# A minibinder on the surface of BUG3

The surface that the binder covered on BUG3, a lipoprotein from Streptococcus, consisted of several strands, the loops beside them and a few helical residues. It mixed exposed hydrophobic side chains with glutamates and glycine-rich stretches. The binder was a helical protein of 72 residues.

Target sequence: MVTPSTTKEDKEATKQKQITYLKEHEQEIVDFVKSKNSKIASIQVNWSDIRWGEAGNGTPQGGGEIIELYGGFNHIENSGWNVTIEIVNEMPDLKTMMLSNGFGVGGEVFE

Starting binder: DREYREFLRYLRRARRNPSSKTIRRLLRFLYNNQRVLRRFKREFPREFRRMQGMSYGEKVAYLYRIVRRDLQ

Co-folded model of the target and the binder:
């Protein structure tokens, strides 16, 4: 029996490949996020909170796909940051990485 | 302020050719440069406040709408 696997199973495999790539480049991501605020001594990436989305949603040109990564900093409970990374040719393009919402602790801005 | 002058160049490019690509580049430069973002907050406080609650895609769509009308 030939199973058409080119949509759902291919999407899941692609997402797993994207996660693996991001994990392999964790230090580059950590260094980027740390570079945005001198008070950040350490970064904790939450690999359980990866979100796929679309870039440019609502523009006339439409958008490609993006990945958002989340985490904390300085081992502070309820601390937060997130980055957006554009997907190009089915893989995250780290040159597009953007710190999307700054740093916070418990909903308060951390500057 | 060199970084803010560079931001204004990205803004002019986006005004000249508003597209997903030029707006994403503008947004990325803005948010990745702390001094620029602080000055943007002072110069465009309403726009900054609106963007704070938005997703990435919403920020892009919002900037696309306002780049020619509201960011002077």
């Amino acid at each position: 029996m030939v199973t058409p696997s080119t949509t759902k199973e291919d999407k899941e495999a692609t997402k797993q490949k994207q996660i693996t790539y991001l994990k392999e480049h964790e230090q580059e991501i950590v260094d980027f996020v740390k570079s945005k605020n001198s008070k950040i001594a350490s970064i904790q990436v939450n690999w359980s909170d990866i979100r796929w989305g679309e870039a440019g949603n609502g523009t006339p040109q439409g958008g490609g796909e993006i990945i958002e990564l989340y985490g904390g900093f300085n081992h502070i409970e309820n601390s937060g940051w997130n980055v957006t990374i554009e997907i190009v040719n089915e893989m995250p393009d780290l040159k597009t990485m953007m710190l999307s919402n700054g740093f916070g602790v418990g909903g308060e801005v951390f500057e | 302020d060199r970084e803010y002058r560079e931001f204004l160049r990205y803004l002019r490019r986006a005004r000249r050719n508003p597209s997903s690509k030029t707006i994403r580049r503008l947004l990325r430069f803005l948010y990745n440069n702390q001094r620029v973002l602080r000055r943007f907050k002072r110069e465009f406080p309403r726009e900054f406040r609106r963007m704070q609650g938005m997703s990435y895609g919403e920020k892009v769509a919002y900037l696309y709408r306002i780049v020619r009308r509201d960011l002077q």

The structures were computed, and each change in binding described here was predicted rather than measured. Every mutant was made from, and compared with, the best design up to that point, called the reference. Replacements always refer to the binder.

## Helix 5 and its neighbours

Tyr56His was expected to reduce affinity. In helix 5, the tyrosine had rested against the target's Ala55, Ile66, Thr84 and Met98 and hydrogen-bonded to its Glu86. The mutant could not be placed reliably on the target. Histidine, smaller and more polar, probably covered this largely nonpolar patch less well, and the starting design remained the reference.

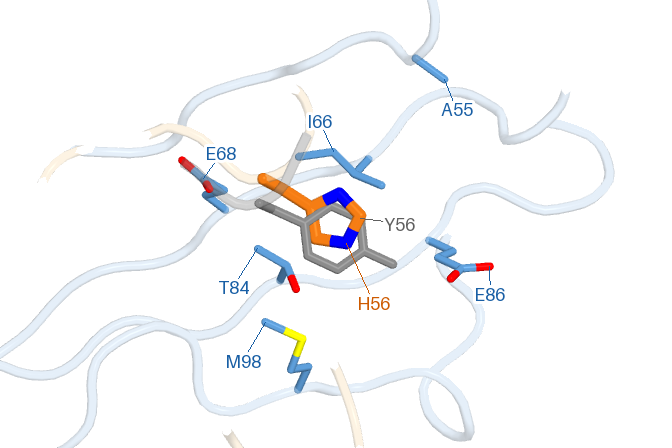
Tyr56His near the target's Ile66, Thr84, Glu86 and Met98, with the old side chain gray, the new one orange and target residues blue. Only one of the repeated predictions is pictured each time, with dashes for its possible hydrogen bonds; the text follows the consensus of the predictions, so the two can differ.

Next door, Gly57Trp was expected to enhance affinity. Glycine had only grazed the target, whereas tryptophan lay across its Glu54, Ala55, Gly63, Gly64 and Ile66. Glycine-rich surfaces leave backbone exposed for a flat ring to cover, which plausibly outweighed the contacts lost at binder positions 56, 59 and 60. This mutant became the reference.

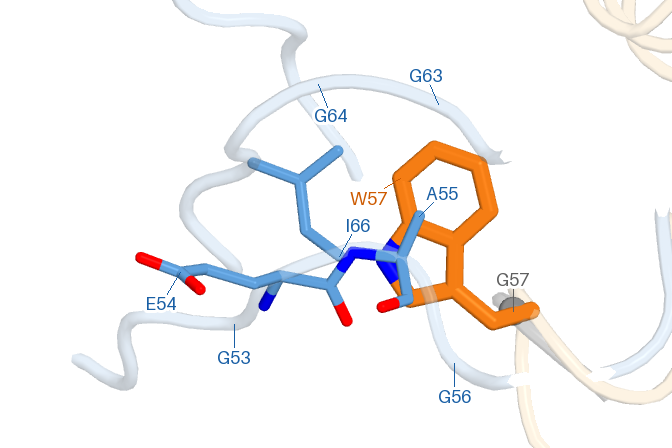
Gly57Trp with the target's Glu54, Ala55, Gly63, Gly64 and Ile66.

Gln34Lys in helix 3 and Phe48Tyr in helix 4 were together expected to enhance affinity, and both were kept. Position 34 stayed at the fringe, trading a faint approach to the target's Leu99 for ones to Asn37 and Glu111. Neither residue at 48 made a lasting contact, so the contacts left the gain unexplained.

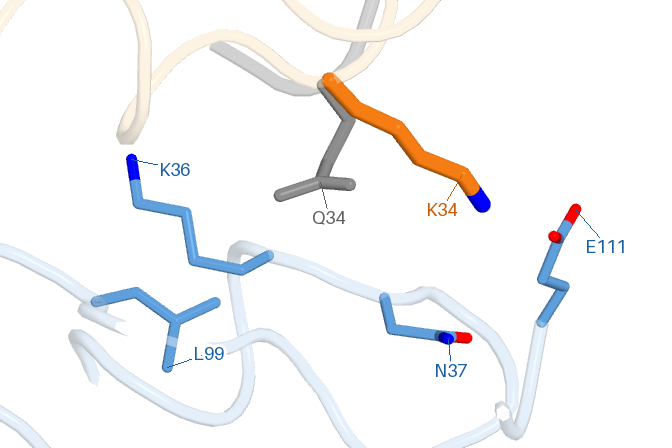
Gln34Lys with the target's Lys36, Asn37, Leu99 and Glu111.

Enhanced affinity was also expected from Val60Glu, in helix 5. Valine had leaned on the target's Pro60; glutamate lay against its Ala55 and Gly56 and hydrogen-bonded to the Gly56 backbone, which a valine side chain cannot do. The binder also shifted: its Arg24 reached the target's Thr84 and Met98, and its Tyr31 met Leu99, while some other helix 2 contacts lapsed. The benefit may have come from both the bond and the new seating. Glu60 was carried forward.

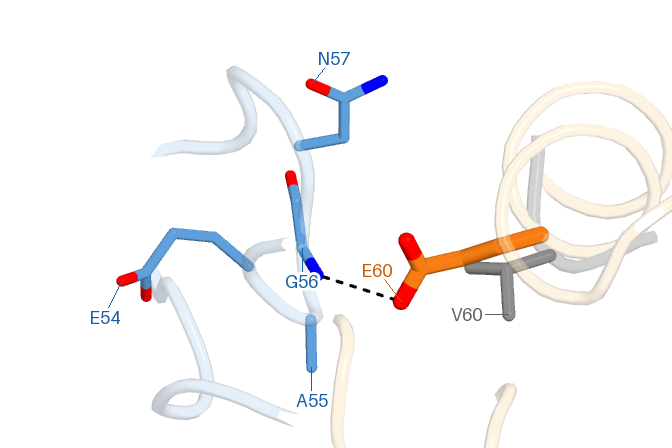
Val60Glu beside the target's Ala55 and Gly56, with the old binder overlaid on the new pose.

## Helices 2 and 3

The combination of Arg24Gln, Tyr31Arg and Lys41Ile was expected to reduce affinity sharply and was discarded. Arg24 and Lys41 had formed salt bridges with the target's Glu86 and Glu111, respectively, while Tyr31 had covered its Leu99 to Gly102 loop. No dependable complex emerged. Losing the charge pairs and the ring could each have contributed.

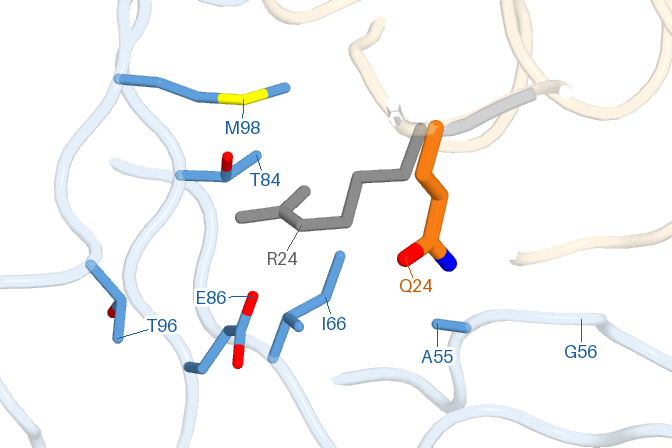
Arg24Gln near the target's Thr84, Glu86 and Met98, with the mutant overlaid on the earlier pose.

Leu27Ala alone was expected to reduce affinity greatly, and leucine stayed. This helix 2 residue had only brushed the target's Met98, yet the mutant had no convincing bound position. So faint a contact hardly explained the loss; perhaps the leucine also supported the binder's own packing.

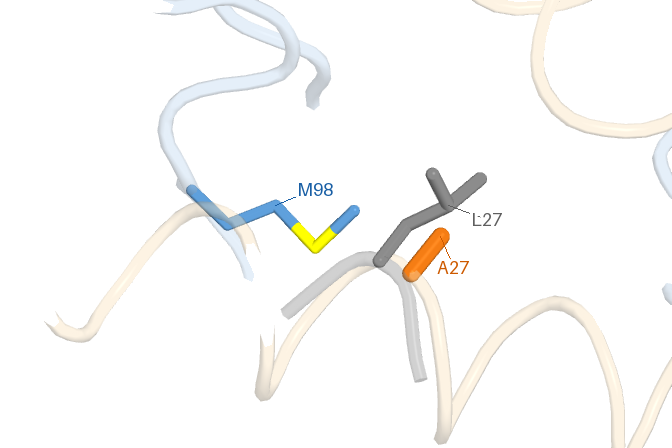
Leu27Ala near the target's Met98, with the mutant overlaid on the earlier pose.

Arg28Val, Lys34Arg and Lys41Arg were jointly expected to enhance affinity, giving a new reference. Valine kept position 28 against the target's Met98, a natural hydrophobic pairing, and position 34 remained peripheral. Arg41 preserved the salt bridge to the target's Glu111 and added contact with its Val109. Elsewhere, the binder's Leu27 settled on the target's Ser100, while Arg24 lost some packing. No single replacement could be given the credit.

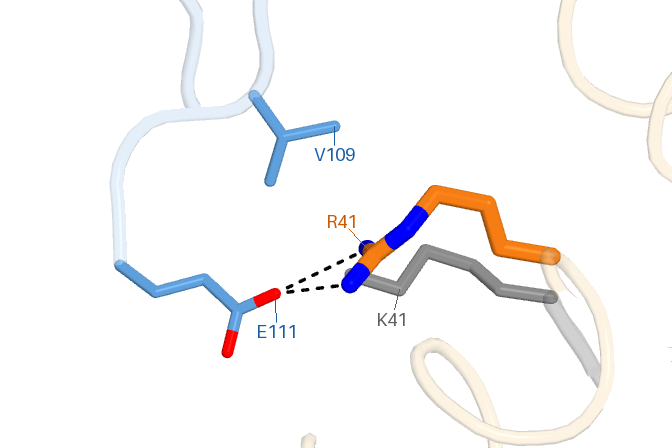
Lys41Arg with the target's Val109 and Glu111.

Tyr31Phe was expected to leave affinity essentially unchanged. Phenylalanine covered the same target loop, Leu99 to Gly102, suggesting that the ring mattered more than the hydroxyl. The binder's Lys59 went from hydrogen-bonding with the target's Asn101 to simply resting on it. The reference kept tyrosine.

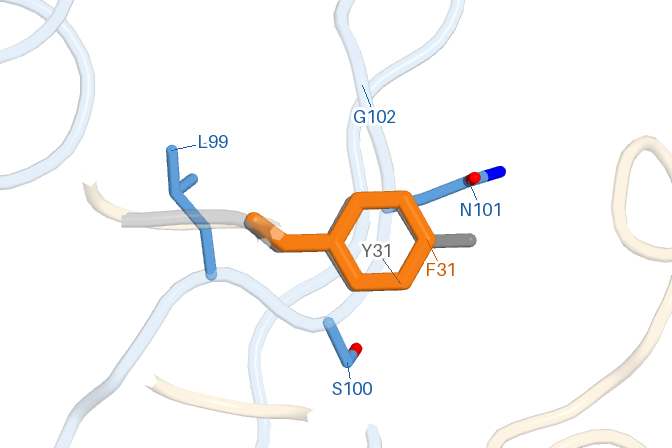
Tyr31Phe against the target's Leu99, Ser100, Asn101 and Gly102.

## Helices 4 and 5 across the strands

A large reduction in affinity was expected when Tyr56Phe, Trp57Asp and Glu60Val were combined. In the reference, Tyr56 sat on the target's Ile66 and Thr84, Trp57 spanned its Arg51 to Gly53, Ile66 and Glu68, and Glu60 bonded to its Gly56 backbone. The mutant's placement was uncertain, and it was dropped. Aspartate would put negative charge near the target's glutamates, although its share of the loss could not be separated.

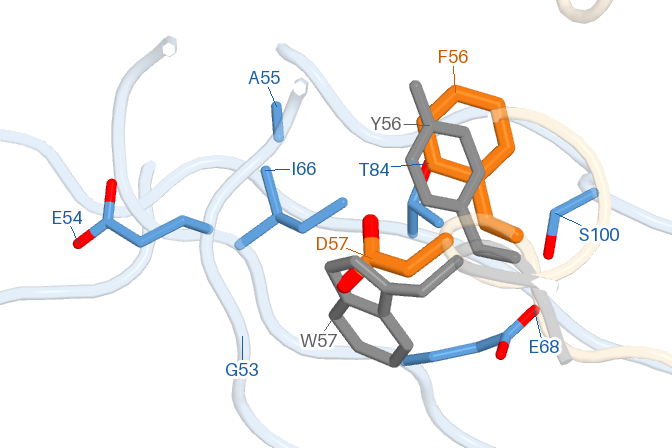
Tyr56Phe and Trp57Asp near the target's Glu54, Ile66, Glu68 and Thr84, with the mutant overlaid on the earlier pose.

Gln52Leu with Tyr56Ser was likewise expected to reduce affinity severely, and neither was kept. Gln52, in helix 4, had bonded to the target's Asn101 through its own backbone, which leucine could in principle also do. Serine could not match tyrosine's coverage of the target's Ile66 and Thr84. That made it a plausible suspect, though no reliable complex was available to check.

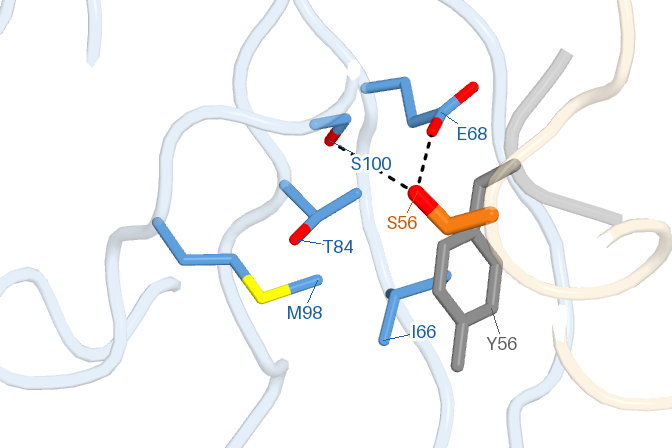
Tyr56Ser with the target's Ile66, Glu68 and Thr84.

On its own, Trp57Lys was expected to reduce affinity steeply. Tryptophan had provided broad packing and a hydrogen bond to the target's Glu54 backbone; with lysine, no clear binding arrangement was found. A charge that complemented nearby glutamates apparently could not substitute for a wide, rigid ring. Trp57 stayed.

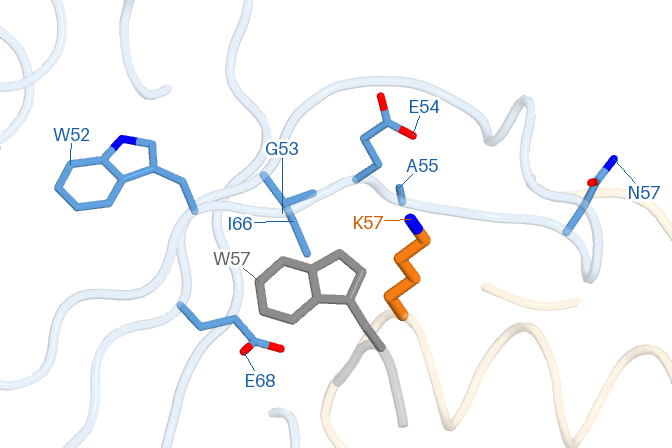
Trp57Lys with the target's Trp52, Gly53, Glu54, Ile66 and Glu68.

Trp57Gly and Glu60Val, which restored both starting residues, were expected to reduce affinity greatly and were not retained. They removed the ring and the side chains that bonded to the target's backbone at Glu54 and Gly56. The binder could no longer be positioned with confidence, consistent with the earlier gains at each position.

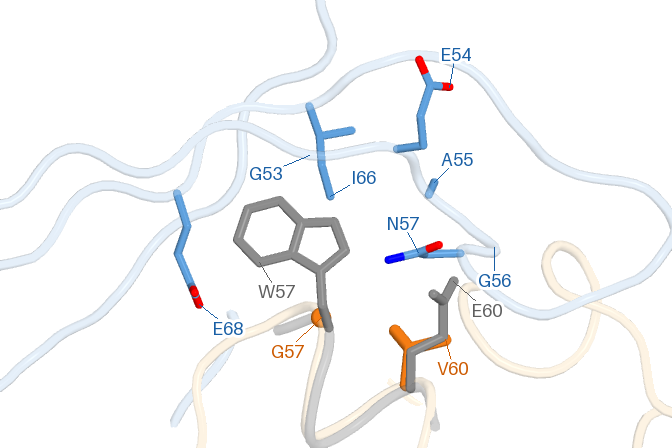
Trp57Gly and Glu60Val near the target's Glu54, Gly56 and Ile66, with the mutant overlaid on the earlier pose.

## Around the target's Leu99 loop and Glu111

Little change in affinity was expected from Arg38Gln, in helix 3. A salt bridge to the target's Glu111 became a hydrogen bond, and the binder's Gln52 gained a bond to the target's Gly102 backbone. A neutral partner may have sufficed because the binder's Arg41 still supplied positive charge nearby. The reference retained Arg38.

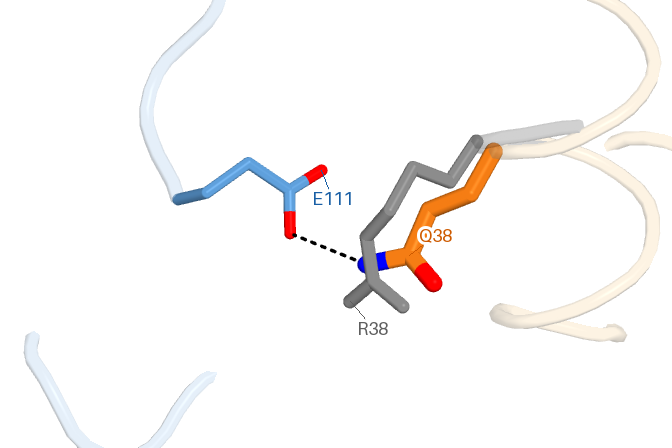
Arg38Gln with the target's Glu111.

Together, Arg24Gln, Tyr31Leu and Arg34Gln were expected to reduce affinity substantially, so they were set aside. Arg24 had engaged the target's Thr84 and Glu86, Tyr31 had covered the Leu99 loop, and Arg34 had scarcely reached the surface. No trustworthy complex was obtained. As in the earlier mutant containing Arg24Gln, the salt bridge and ring were removed together, leaving their separate importance unresolved.

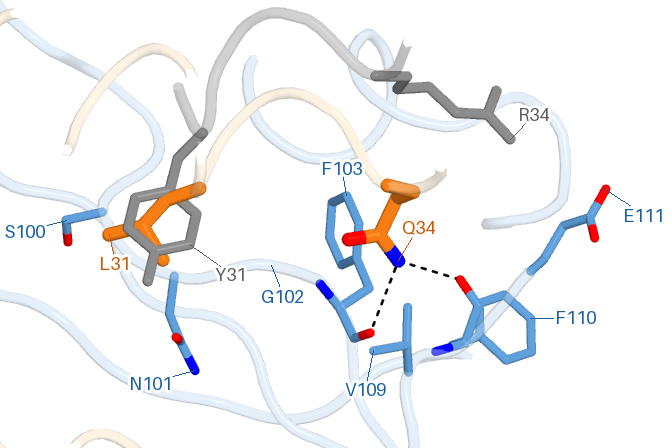
Tyr31Leu and Arg34Gln near the target's Ser100, Asn101, Gly102 and Glu111.

For Asn32Trp, Met54Asn and Tyr56Thr, the expectation was a heavy reduction in affinity, and the reference stood. Asn32 in helix 2 had nestled against the target's Met98 and Leu99, bonding to the latter's backbone, while Met54, in a loop, had barely reached its Asn82. The mutant found no secure position. Tryptophan may have crowded position 32, and threonine again took the large ring away from 56.

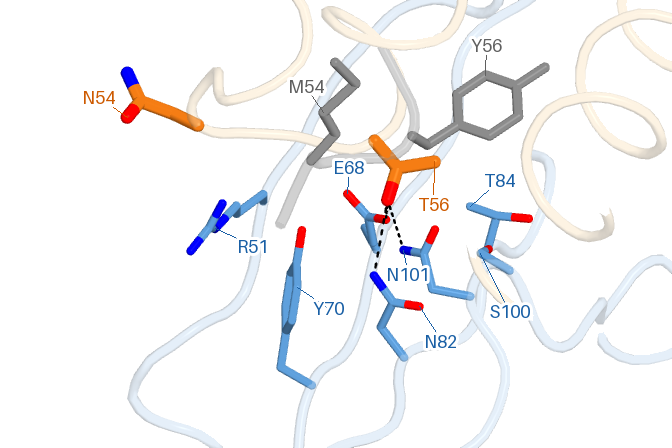
Tyr56Thr and Met54Asn with the target's Glu68, Tyr70, Asn82 and Thr84.

Tyr31Trp was expected to reduce affinity and was not adopted. The larger ring still covered the target's Leu99 to Gly102, but the binder's Leu27 lost contact with the target's Ser100. Given that phenylalanine was tolerated, this site seemed to suit a single ring, with extra bulk perhaps disturbing neighbouring packing.

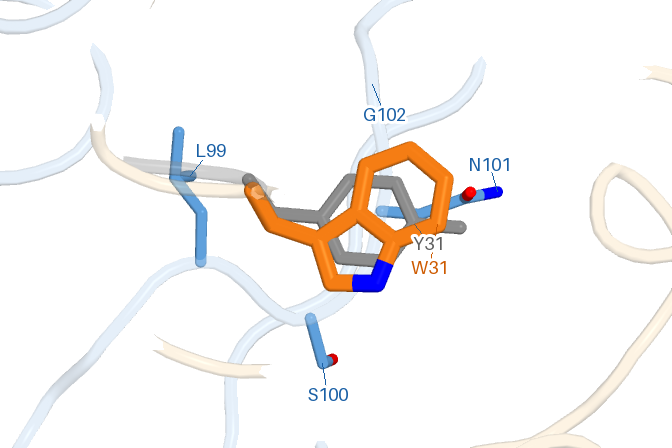
Tyr31Trp against the target's Leu99, Ser100, Asn101 and Gly102.

## Both sides of the interface

Gln52Tyr, Trp57Tyr and Glu60Ile were collectively expected to reduce affinity by a wide margin, and none was kept. Tyr57 packed along the target's Gly53 to Ala55 and bonded to that backbone, but lacked tryptophan's contacts with Arg51, Trp52 and Glu68. Tyr52 touched the target's Gly107 instead of bonding to Asn101, and Ile60 lost the bond to Gly56. The binder's Arg24 and Leu27 also lost contacts. New hydrogen bonds apparently did not make up for these scattered losses.

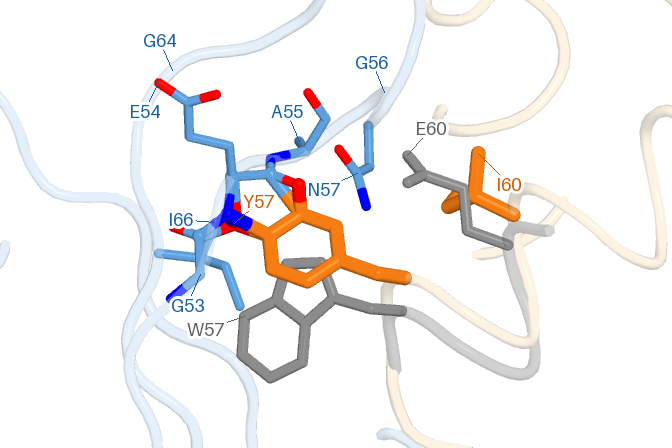
Trp57Tyr and Glu60Ile with the target's Gly53, Glu54, Ala55, Gly56 and Ile66.

Reduced affinity was expected from Leu27Phe paired with Arg34Lys, which left the reference unchanged. Phenylalanine still rested on the target's Ser100, while lysine lost arginine's marginal approaches to its Asn37 and Glu111. These small differences explained little. Alongside the alanine result, they hinted that position 27 suited a medium-sized side chain, though Lys34 could have contributed.

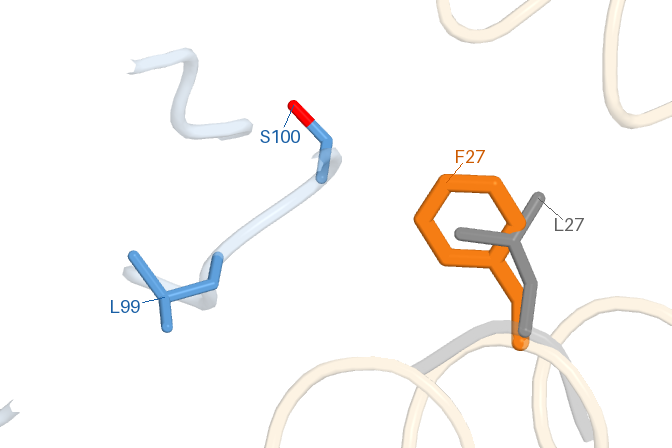
Leu27Phe with the target's Leu99 and Ser100.

Gln52Leu plus Trp57Leu was expected to reduce affinity drastically and was discarded. Leu52 exchanged the bond to the target's Asn101 for contact with Gly107. Leu57 reached only the target's Gly53 and Ile66 and lost the bond to Glu54. The binder's Tyr56 gained some packing, while Leu27 left the target's Ser100. In keeping with the other replacements of Trp57, hydrophobicity alone seemed insufficient there.

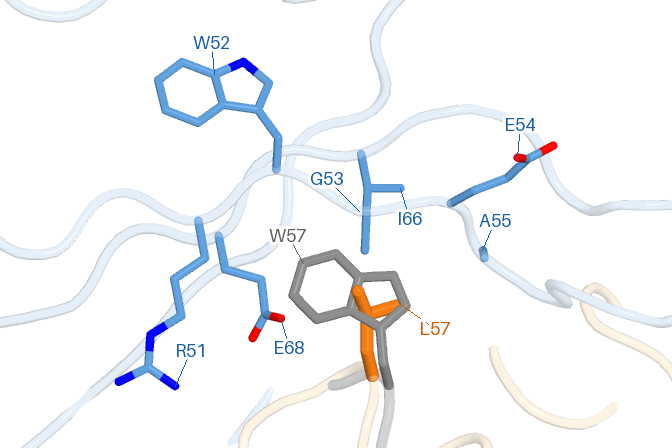
Trp57Leu with the target's Arg51, Gly53, Glu54, Ile66 and Glu68.

## What the surface asked of a binder

The best design carried Arg28Val, Gln34Arg, Lys41Arg, Phe48Tyr, Gly57Trp and Val60Glu. It had a confidently modelled interface and was expected to enhance affinity greatly over the starting binder.

Final binder: DREYREFLRYLRRARRNPSSKTIRRLLVFLYNNRRVLRRFRREFPREYRRMQGMSYWEKEAYLYRIVRRDLQ

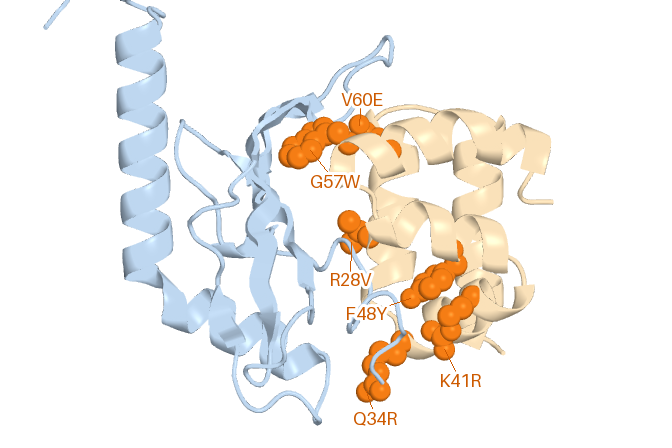
The whole final complex, with the target pale blue, the binder pale orange and side chains that differ from the start as orange spheres.

On helix 5, the predictions favored tryptophan at 57 to cover the target's strands, tyrosine at 56 over its Ile66 and Thr84, and glutamate at 60 to bond with its Gly56 backbone. On helix 2, they favored leucine at 27 and tyrosine or phenylalanine at 31 against the target's Leu99 loop.

Other preferences rested on combined replacements and were less certain: arginines at 24 and 41 opposite the target's Glu86 and Glu111, valine at 28 on its Met98, asparagine at 32 beside its Leu99, and glutamine at 52 near its Asn101. Position 38 accepted either arginine or glutamine. The predictions argued against shrinking the side chains at 27, 56 or 57, enlarging the ring at 31, or returning to a nonpolar residue at 60.